# Minibinder mutations against an Arm DNA-binding domain-containing protein

Target, an Arm DNA-binding domain-containing protein from Methylococcaceae: MYLLVNPNGSKYFRLKYRFGGKEKVLALGVYPETSLKQARDKRDAARKQLADGIDPSITRKIEKAGSIENSFKAIAEDFLLTKQNEWSASHHRHMKECFERDVYPWIGNRPLKELSAVEVLTTLRRITARGAIETAARTKQFIGQAILGTVSPQDAQKGT

Starting binder: SSLTLKEIIDEFLKVIKEMKEEDKNGEIKEIEKKVEEILKELEEDPDPSNPEIFNRLMQLVIALIALSSDPDKLDKLSEIAKKLKKNREANQ

In silico complex, binder last:
């Protein structure tokens, strides 16, 4: 298990392993939001899957397919689509570009269940630091609305 | 430990009530309702070992952080998020 530092400053725990005679790599989480203990627990789960003859990357693809449906980007794209009839085409394009530039590189691939307050606060500070106060405020509001729309009543969580 | 989580929820509700004057779209009222529903669920089943309760609470805190522009509220919400994380780790 090792820590990968990306050019944007984000840091990931990674597991290098072999399956079917090929070397593969499994992502275990984002530092520091994923603790060393949590990363080790995921490593141990992946090693158990390997011992059972199961490729952890296949299990991750199945979980990621469900997590892609519930990733911040997937949720934000659905939210932006709901705004298609409320906004002008130019405004919709502008907001989509703002999310692609300022939001998705940092939190877009995060499953919503793994999204932390620190990750969101850091992202919001980056948006604010750009100096376009009205655009920053609106982007922040849409992040909040997108997240709120996914927190369903307990009886409707699966299909509201 | 269920009392500790209830104390965190009570603090969260207090911050939400302080923010209701800023609620232009009913979003803060909706968050309050969802937090109150979680509190009722805990009263009916006081075992807070279910990770879905922590995920729902954290997502509501994060939504409110994104909706707030008041530094004092952001500090209070950030502290609630830290307390939730610490409470979850204590219950692992």
């Amino acid at each position: 298990m090792y820590l990968l530092v990306n050019p944007n400053g984000s840091k990931y725990f990674r597991l290098k392993y072999r399956f079917g005679g090929k070397e593969k790599v499994l992502a275990l989480g984002v530092y520091p939001e994923t603790s060393l203990k949590q990363a080790r627990d995921k490593r141990d789960a992946a090693r158990k899957q390997l011992a059972d003859g199961i490729d952890p990357s296949i299990t991750r693809k199945i979980e990621k397919a469900g997590s892609i449906e519930n990733s911040f980007k997937a949720i934000a794209e659905d939210f932006l689509l709901t705004k298609q009839n409320e906004w002008s085409a130019s405004h919709h394009r502008h907001m989509k570009e703002c999310f692609e530039r300022d939001v998705y590189p940092w939190i877009g691939n995060r499953p919503l269940k793994e999204l932390s307050a620190v990750e969101v606060l850091t992202t919001l500070r980056r948006i604010t630091a750009r100096g376009a106060i009205e655009t920053a405020a609106r982007t922040k509001q849409f992040i909040g609305q997108a997240i709120l729309g996914t927190v369903s009543p307990q009886d409707a969580q699966k299909g509201t | 430990s269920s009392l500790t989580l209830k104390e965190i929820i009570d603090e969260f509700l207090k911050v939400i009530k302080e923010m209701k004057e800023e609620d232009k779209n009913g979003e803060i009222k909706e968050i309050e309702k969802k937090v109150e529903e979680i509190l009722k669920e805990l009263e009916e089943d006081p075992d807070p070992s279910n990770p879905e309760i922590f995920n729902r609470l954290m997502q509501l805190v994060i939504a409110l952080i994104a909706l707030s522009s008041d530094p004092d509220k952001l500090d209070k919400l950030s502290e609630i998020a830290k307390k939730l994380k610490k409470n979850r780790e204590a219950n692992q």

The site spanned the target's helical stretches at Leu112–Leu124 and Lys140–Thr150, plus adjoining loops. The 92-residue binder met it mainly through helices 2 and 3. Below, residues numbered above 100 are the target's, and all others the binder's.

All structures and outcomes here came from computational prediction, not laboratory measurement. Each design was compared with the parent sequence, the best one up to that point.

## Ala66Asp

Ala66, in helix 3, rested against target Ile143. With aspartate there, predicted binding was much weaker, and the binder could not be placed reliably. Burying a charge among nonpolar side chains was probably costly.

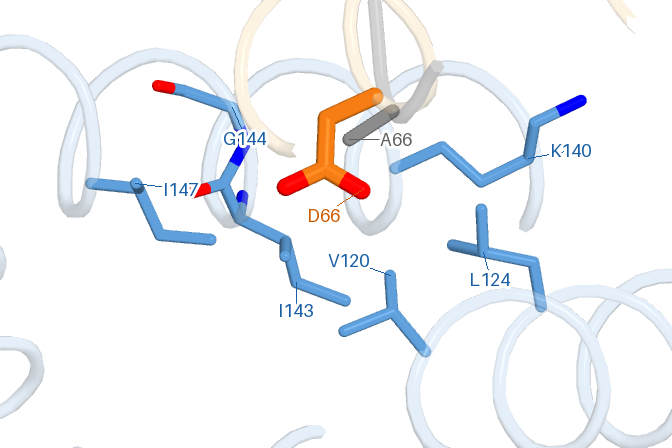
Ala66Asp near target Val120, Leu124 and Ile143, with the old side chain gray, the new one orange and target residues blue. Throughout, dashed lines are the polar contacts of just the one model drawn; only those that persist from model to model count as bonds in the text.

## Ile31Met and Ala81Val

Ile31 in helix 2 contacted target Leu148, while Ala81 in helix 4 grazed Ala117. Computed binding went down sharply, leaving no dependable pose. A more flexible methionine or a bulkier valine could have disturbed the fit, but their effects could not be separated.

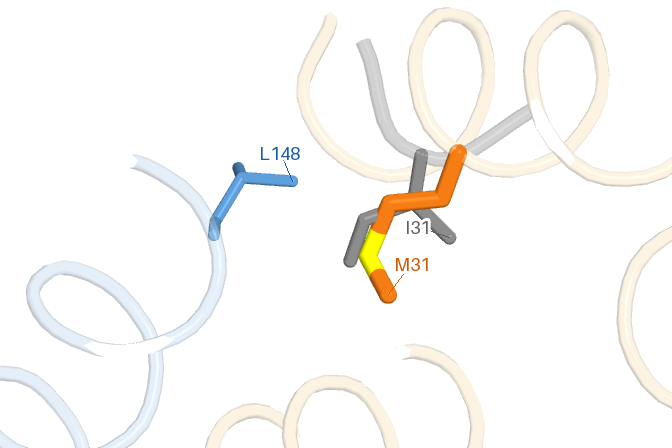
Ile31Met beside target Leu148.

## Arg56Lys

Arg56, in helix 3, only brushed target Val151 and Gln154. Predicted binding was greatly reduced with lysine, and the binder's position became uncertain. The charge was conserved, and such light contacts did not explain the loss.

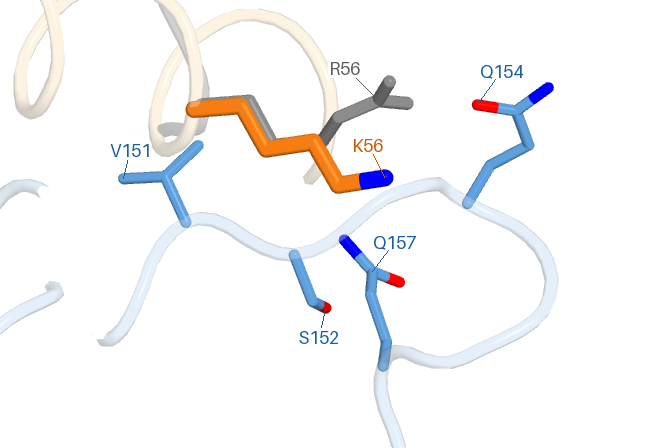
Arg56Lys with target Val151, Ser152 and Gln154.

## Glu27Gln

Glu27, in helix 2, hydrogen-bonded to target Gln145 and lay against Leu148. The glutamine design was far inferior by the score and had no trustworthy pose. Glutamine has nearly the same shape, which suggested that the negatively charged carboxylate mattered.

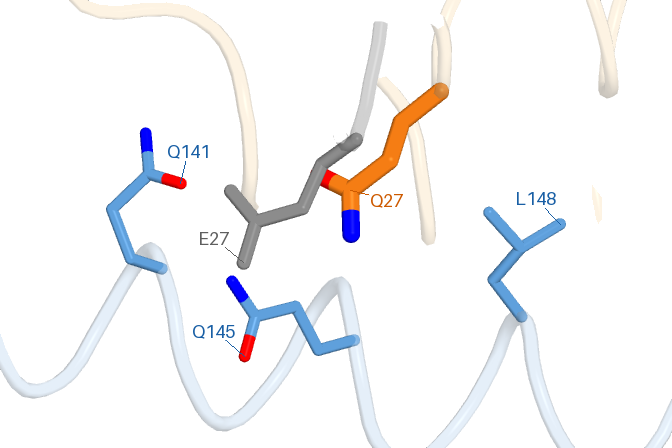
Glu27Gln near target Gln141, Gln145 and Leu148.

## Ala66Tyr

Tyrosine replaced the alanine facing target Ile143. Predicted binding fell steeply, and no convincing complex emerged. Together with the aspartate result, this suggested a space too tight for a ring and unsuited to a charge.

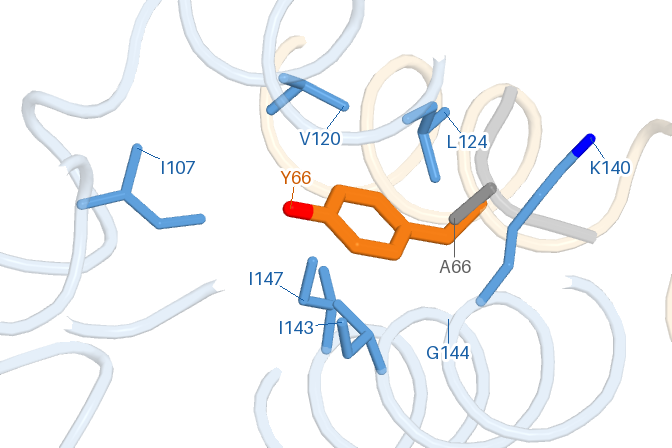
Ala66Tyr among target Val120, Leu124, Lys140 and Ile143.

## Gln59Leu

Gln59, in helix 3, leaned on target Leu112. Leucine made predicted binding much stronger, and this design became the parent sequence.

Leu59 kept Leu112 and also reached Ile147 and Val151. Elsewhere, Ile62 gained contact with Leu115, and Ala66 with Leu124. Replacing a polar amide with hydrocarbon probably suited this nonpolar patch and seated the helix better.

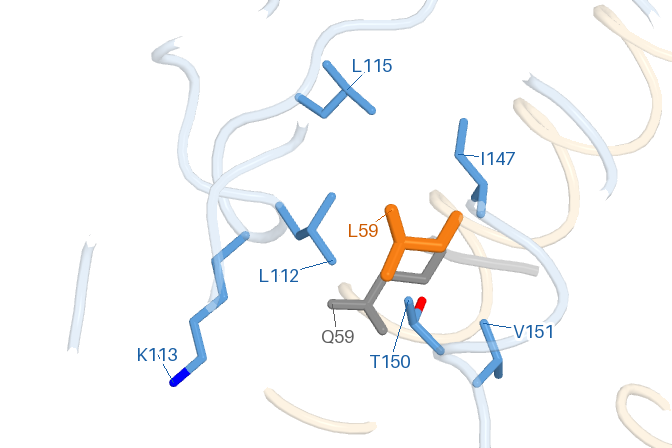
Gln59Leu among target Leu112, Ile147 and Val151.

## Glu41Leu

In the parent sequence, Glu41 of helix 2 just skimmed target Pro153. Predicted binding was essentially unchanged by leucine, which was not kept. Leu41 made no consistent contact, and Ala66 lost Leu124. This position was probably too peripheral for added hydrophobicity to help.

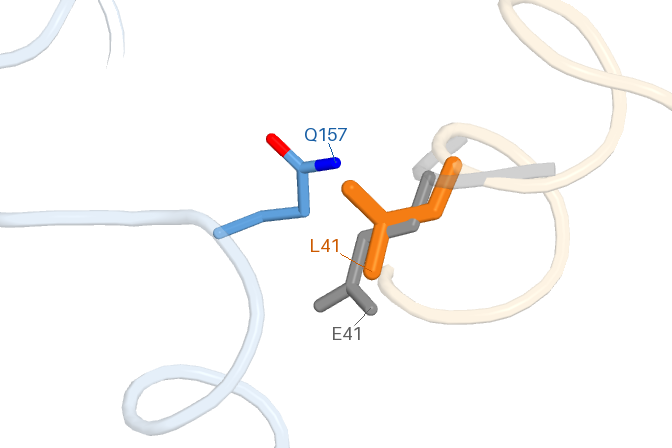
Glu41Leu with target Gln157.

## Glu27Asp

Glu27 still hydrogen-bonded to target Gln145 and touched Leu148. With the shorter aspartate, computed binding went up, and the mutation joined Leu59 in the parent sequence.

Asp27 held Gln145 but let go of Leu148, and Asn55 lost contact with Lys113. A shorter side chain may have presented the same carboxylate with less flexibility to give up on binding.

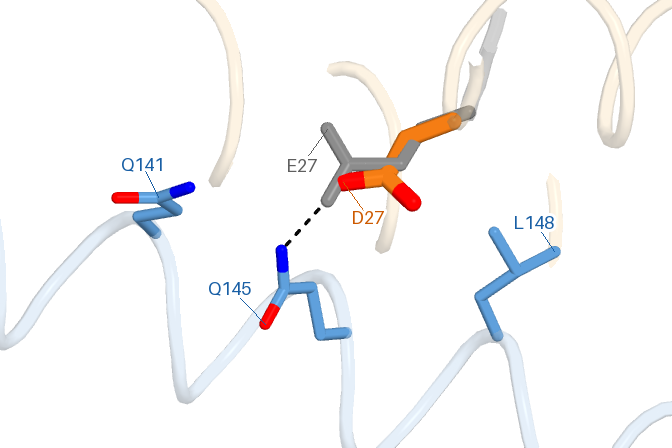
Glu27Asp beside target Gln145 and Leu148.

## Asp27Tyr

Tyrosine took the place of the aspartate bonded to target Gln145. Predicted binding was reduced. Tyr27 also hydrogen-bonded to Gln145 and even restored the Leu148 contact, so lost contacts were not the explanation. As with glutamine, the missing charge was a plausible cause.

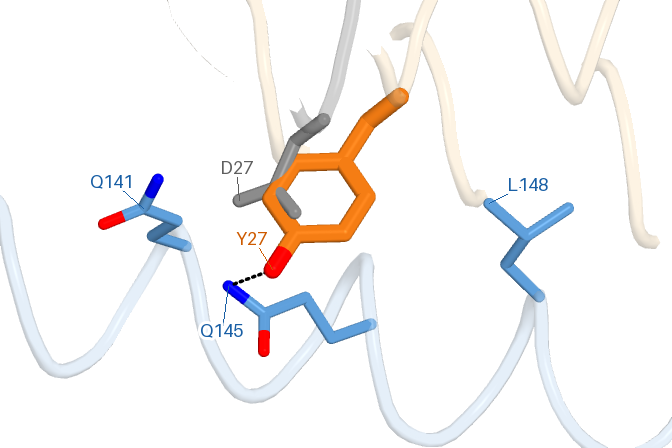
Asp27Tyr near target Gln141, Gln145 and Leu148.

## Asp27Leu and Lys34Gln

Asp27 engaged target Gln145, while Lys34, further along helix 2, lay across Leu148 and Val151 and hydrogen-bonded to the Val151 backbone. The double mutant was far inferior by the score, with no well-defined placement. Leucine's side chain cannot hydrogen-bond, and glutamine lacks lysine's reach and charge, so either or both could have been responsible.

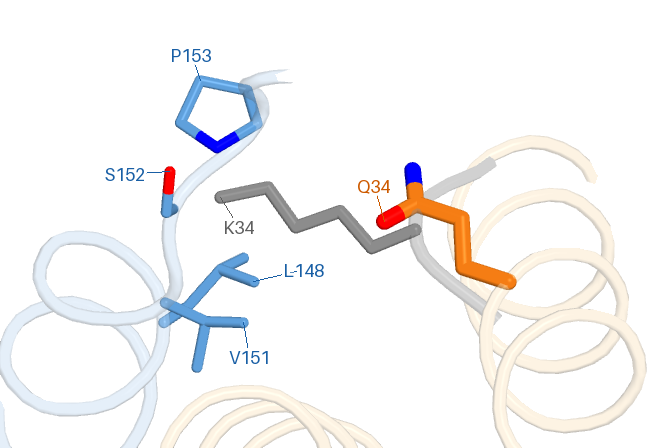
Lys34Gln with target Leu148, Val151 and Ser152.

## Glu30Asp and Ile65Val

Glu30 in helix 2 touched target Leu148, and Ile65 in helix 3 touched Leu121. When both were shortened, predicted binding was weaker. Asp30 hardly reached Leu148, Val65 kept Leu121, and Ala66 lost Leu124. Thinner coverage of these leucines was a likely cause, though neither mutation was tested alone.

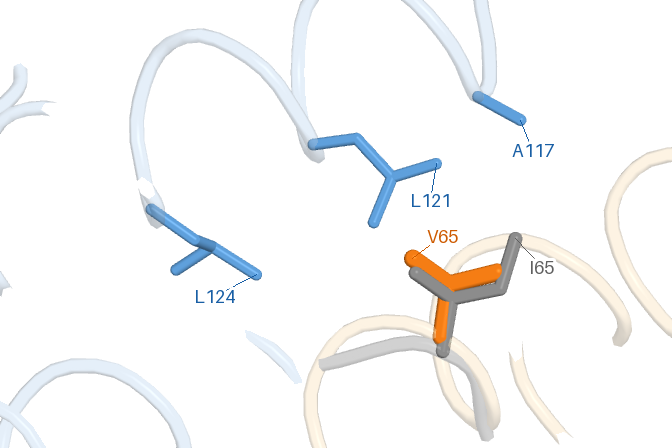
Ile65Val near target Ala117, Leu121 and Leu124.

## Met58Lys and Leu67Phe

In helix 3, Met58 had no lasting target contact, and Leu67 sat against Gln141 and Gly144. Predicted binding was improved, and both mutations entered the parent sequence.

Lys58 hydrogen-bonded to the backbone of Leu112, Lys113 and Leu115, where carbonyls could accept bonds from its charged amine. Phe67 kept leucine's contacts and extended to Gln145 and Leu148, plausibly because a glycine leaves room for a flat ring. Ala63 lost Ile147, and Ala66 lost Ile143. The gain could not be assigned to either mutation alone.

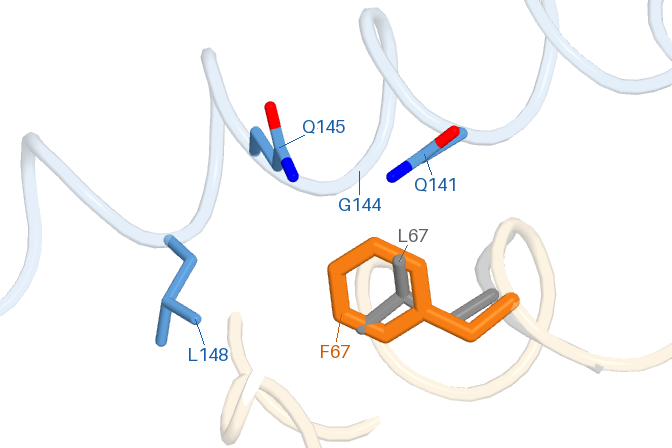
Leu67Phe with target Gln141, Gly144, Gln145 and Leu148.

## Asn25Thr

Asn25, in a binder loop, made glancing contact with target Gln141 and Gln145. Computed binding stayed about level with threonine, and the parent sequence was retained. Thr25 only grazed Gln141, consistent with a minor role for this edge position.

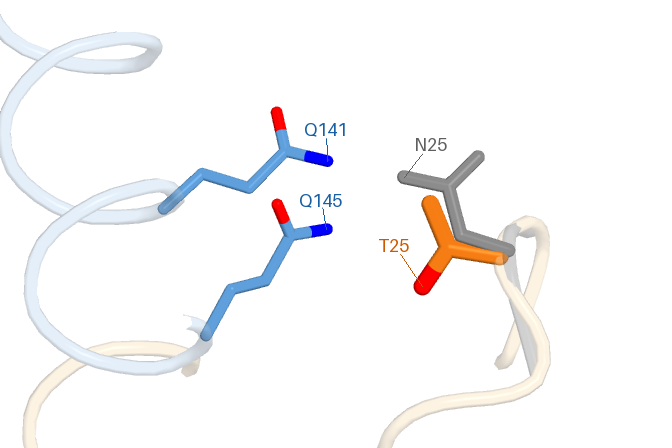
Asn25Thr near target Gln141 and Gln145.

## Arg56Tyr

By now Arg56 rested on target Val151 and Pro153. Computed binding went down with tyrosine. Tyr56 kept those contacts and added Ser152, but Lys34 no longer lay against Val151. Since lysine had also fared poorly, arginine's reach or guanidinium group may have mattered beyond charge or bulk alone.

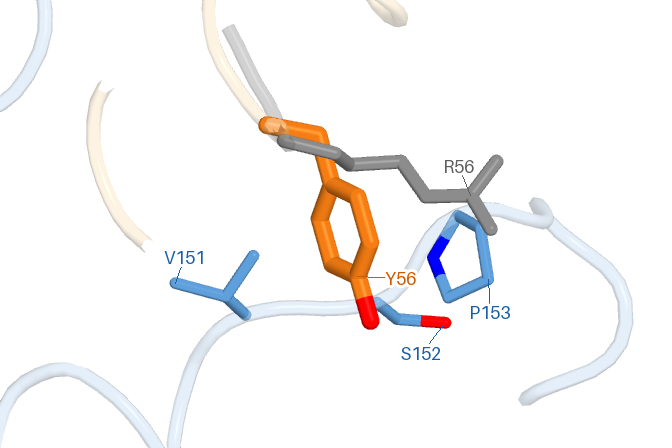
Arg56Tyr beside target Val151, Ser152 and Pro153.

## Ile31Tyr

Ile31 still contacted target Leu148. Tyrosine left predicted binding much weaker. Tyr31 kept Leu148, and Ala63 and Ala66 regained Ile147 and Ile143, respectively. However, Asp27 lost Gln145, hydrogen bond included, and Phe67 lost Gln141. The larger residue probably shifted its neighbors away from their partners.

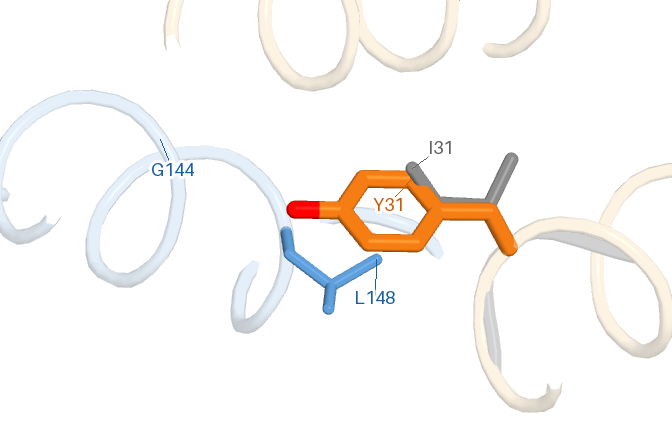
Ile31Tyr with target Gly144 and Leu148.

## Glu30Phe and Ala63Thr

Glu30 lay against target Leu148, and Ala63 in helix 3 against Gly144. This design was inferior by the score. Phe30 added contact with Asp155, and Thr63 with Leu148. Meanwhile, Lys34 lost Leu148 and its hydrogen bond to Val151, and Asp27 sat less closely against Gln145. Extra bulk from either mutation may have crowded the area around Leu148.

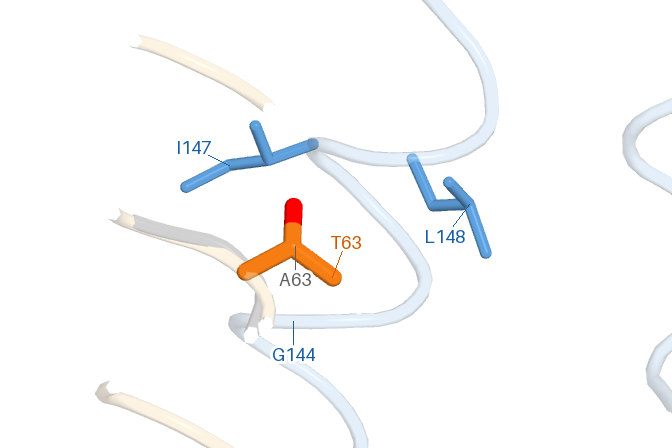
Ala63Thr near target Gly144, Ile147 and Leu148.

## Ala66Gln and Phe67Ile

Ala66 lightly touched target Leu124, Lys140, Gln141, Ile143 and Gly144, while Phe67 covered Gln141, Gly144, Gln145 and Leu148. Predicted binding was greatly reduced.

Gln66 reached Val120, Lys140 and Gly144, with a backbone hydrogen bond to Lys140, but Ile67 merely brushed Lys140. Asp27 and Ala63 gained Leu148, and Ala63 also Ile147, yet Asp27 loosened against Gln145 and Ile62 lost Leu115 and Val120. Crowding at 66, loss of the ring at 67, or both may have unseated helix 3.

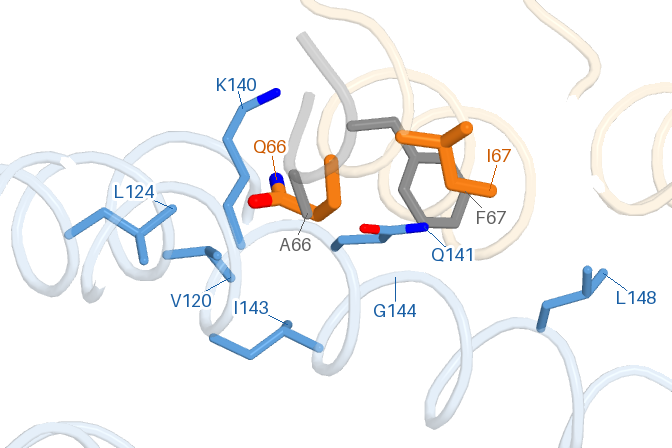
Ala66Gln and Phe67Ile among target Val120, Lys140, Gln141, Gly144 and Leu148.

## The final design

The best design overall carried Glu27Asp, Met58Lys, Gln59Leu and Leu67Phe. Its predicted binding was much stronger than the starting binder's, and its interface was modelled with confidence.

Final binder: SSLTLKEIIDEFLKVIKEMKEEDKNGDIKEIEKKVEEILKELEEDPDPSNPEIFNRLKLLVIALIAFSSDPDKLDKLSEIAKKLKKNREANQ

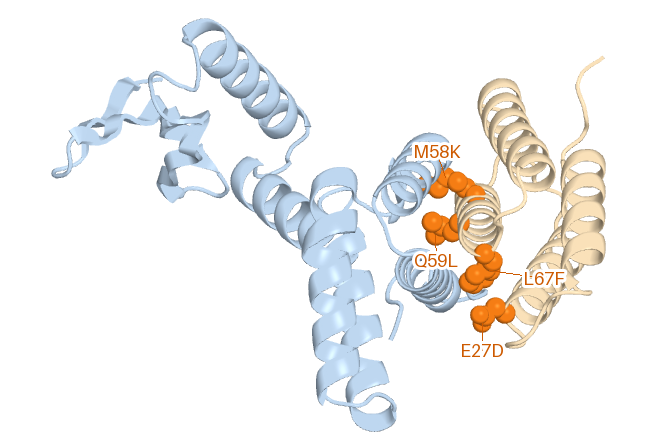
The whole final complex, with the target pale blue, the binder pale orange and side chains that differ from the start as orange spheres.

## What this target wants from a binder

The predictions favored a nonpolar core along helix 3. The clearest single gain came from leucine at 59, facing target Ile147 and Val151. In the final model, Leu60 also met Val151, Ile62 covered Leu115 through Ala117 and Val120, and Ile65 and Leu74 met Leu121. Small residues were preferred at 66 and, less certainly, at 63 opposite Gly144. Isoleucine at 31 suited Leu148, with Glu30 alongside.

Around that core, the predictions favored a short acidic residue at 27 for Gln145 and arginine at 56 by Val151 and Pro153. Lys34 supplied a hydrogen bond to the Val151 backbone. Lysine at 58, bonding to the backbone around Leu112, and phenylalanine at 67, over Gly144, were favored as a pair.

The predictions argued against neutral residues at 27, charge or bulk at 66, tyrosine at 31, and lysine or tyrosine at 56. The mutations tried at 25 and 41 offered nothing. Added contacts alone were a poor guide, since several larger side chains touched more of the target while their neighbors lost contact and computed binding went down.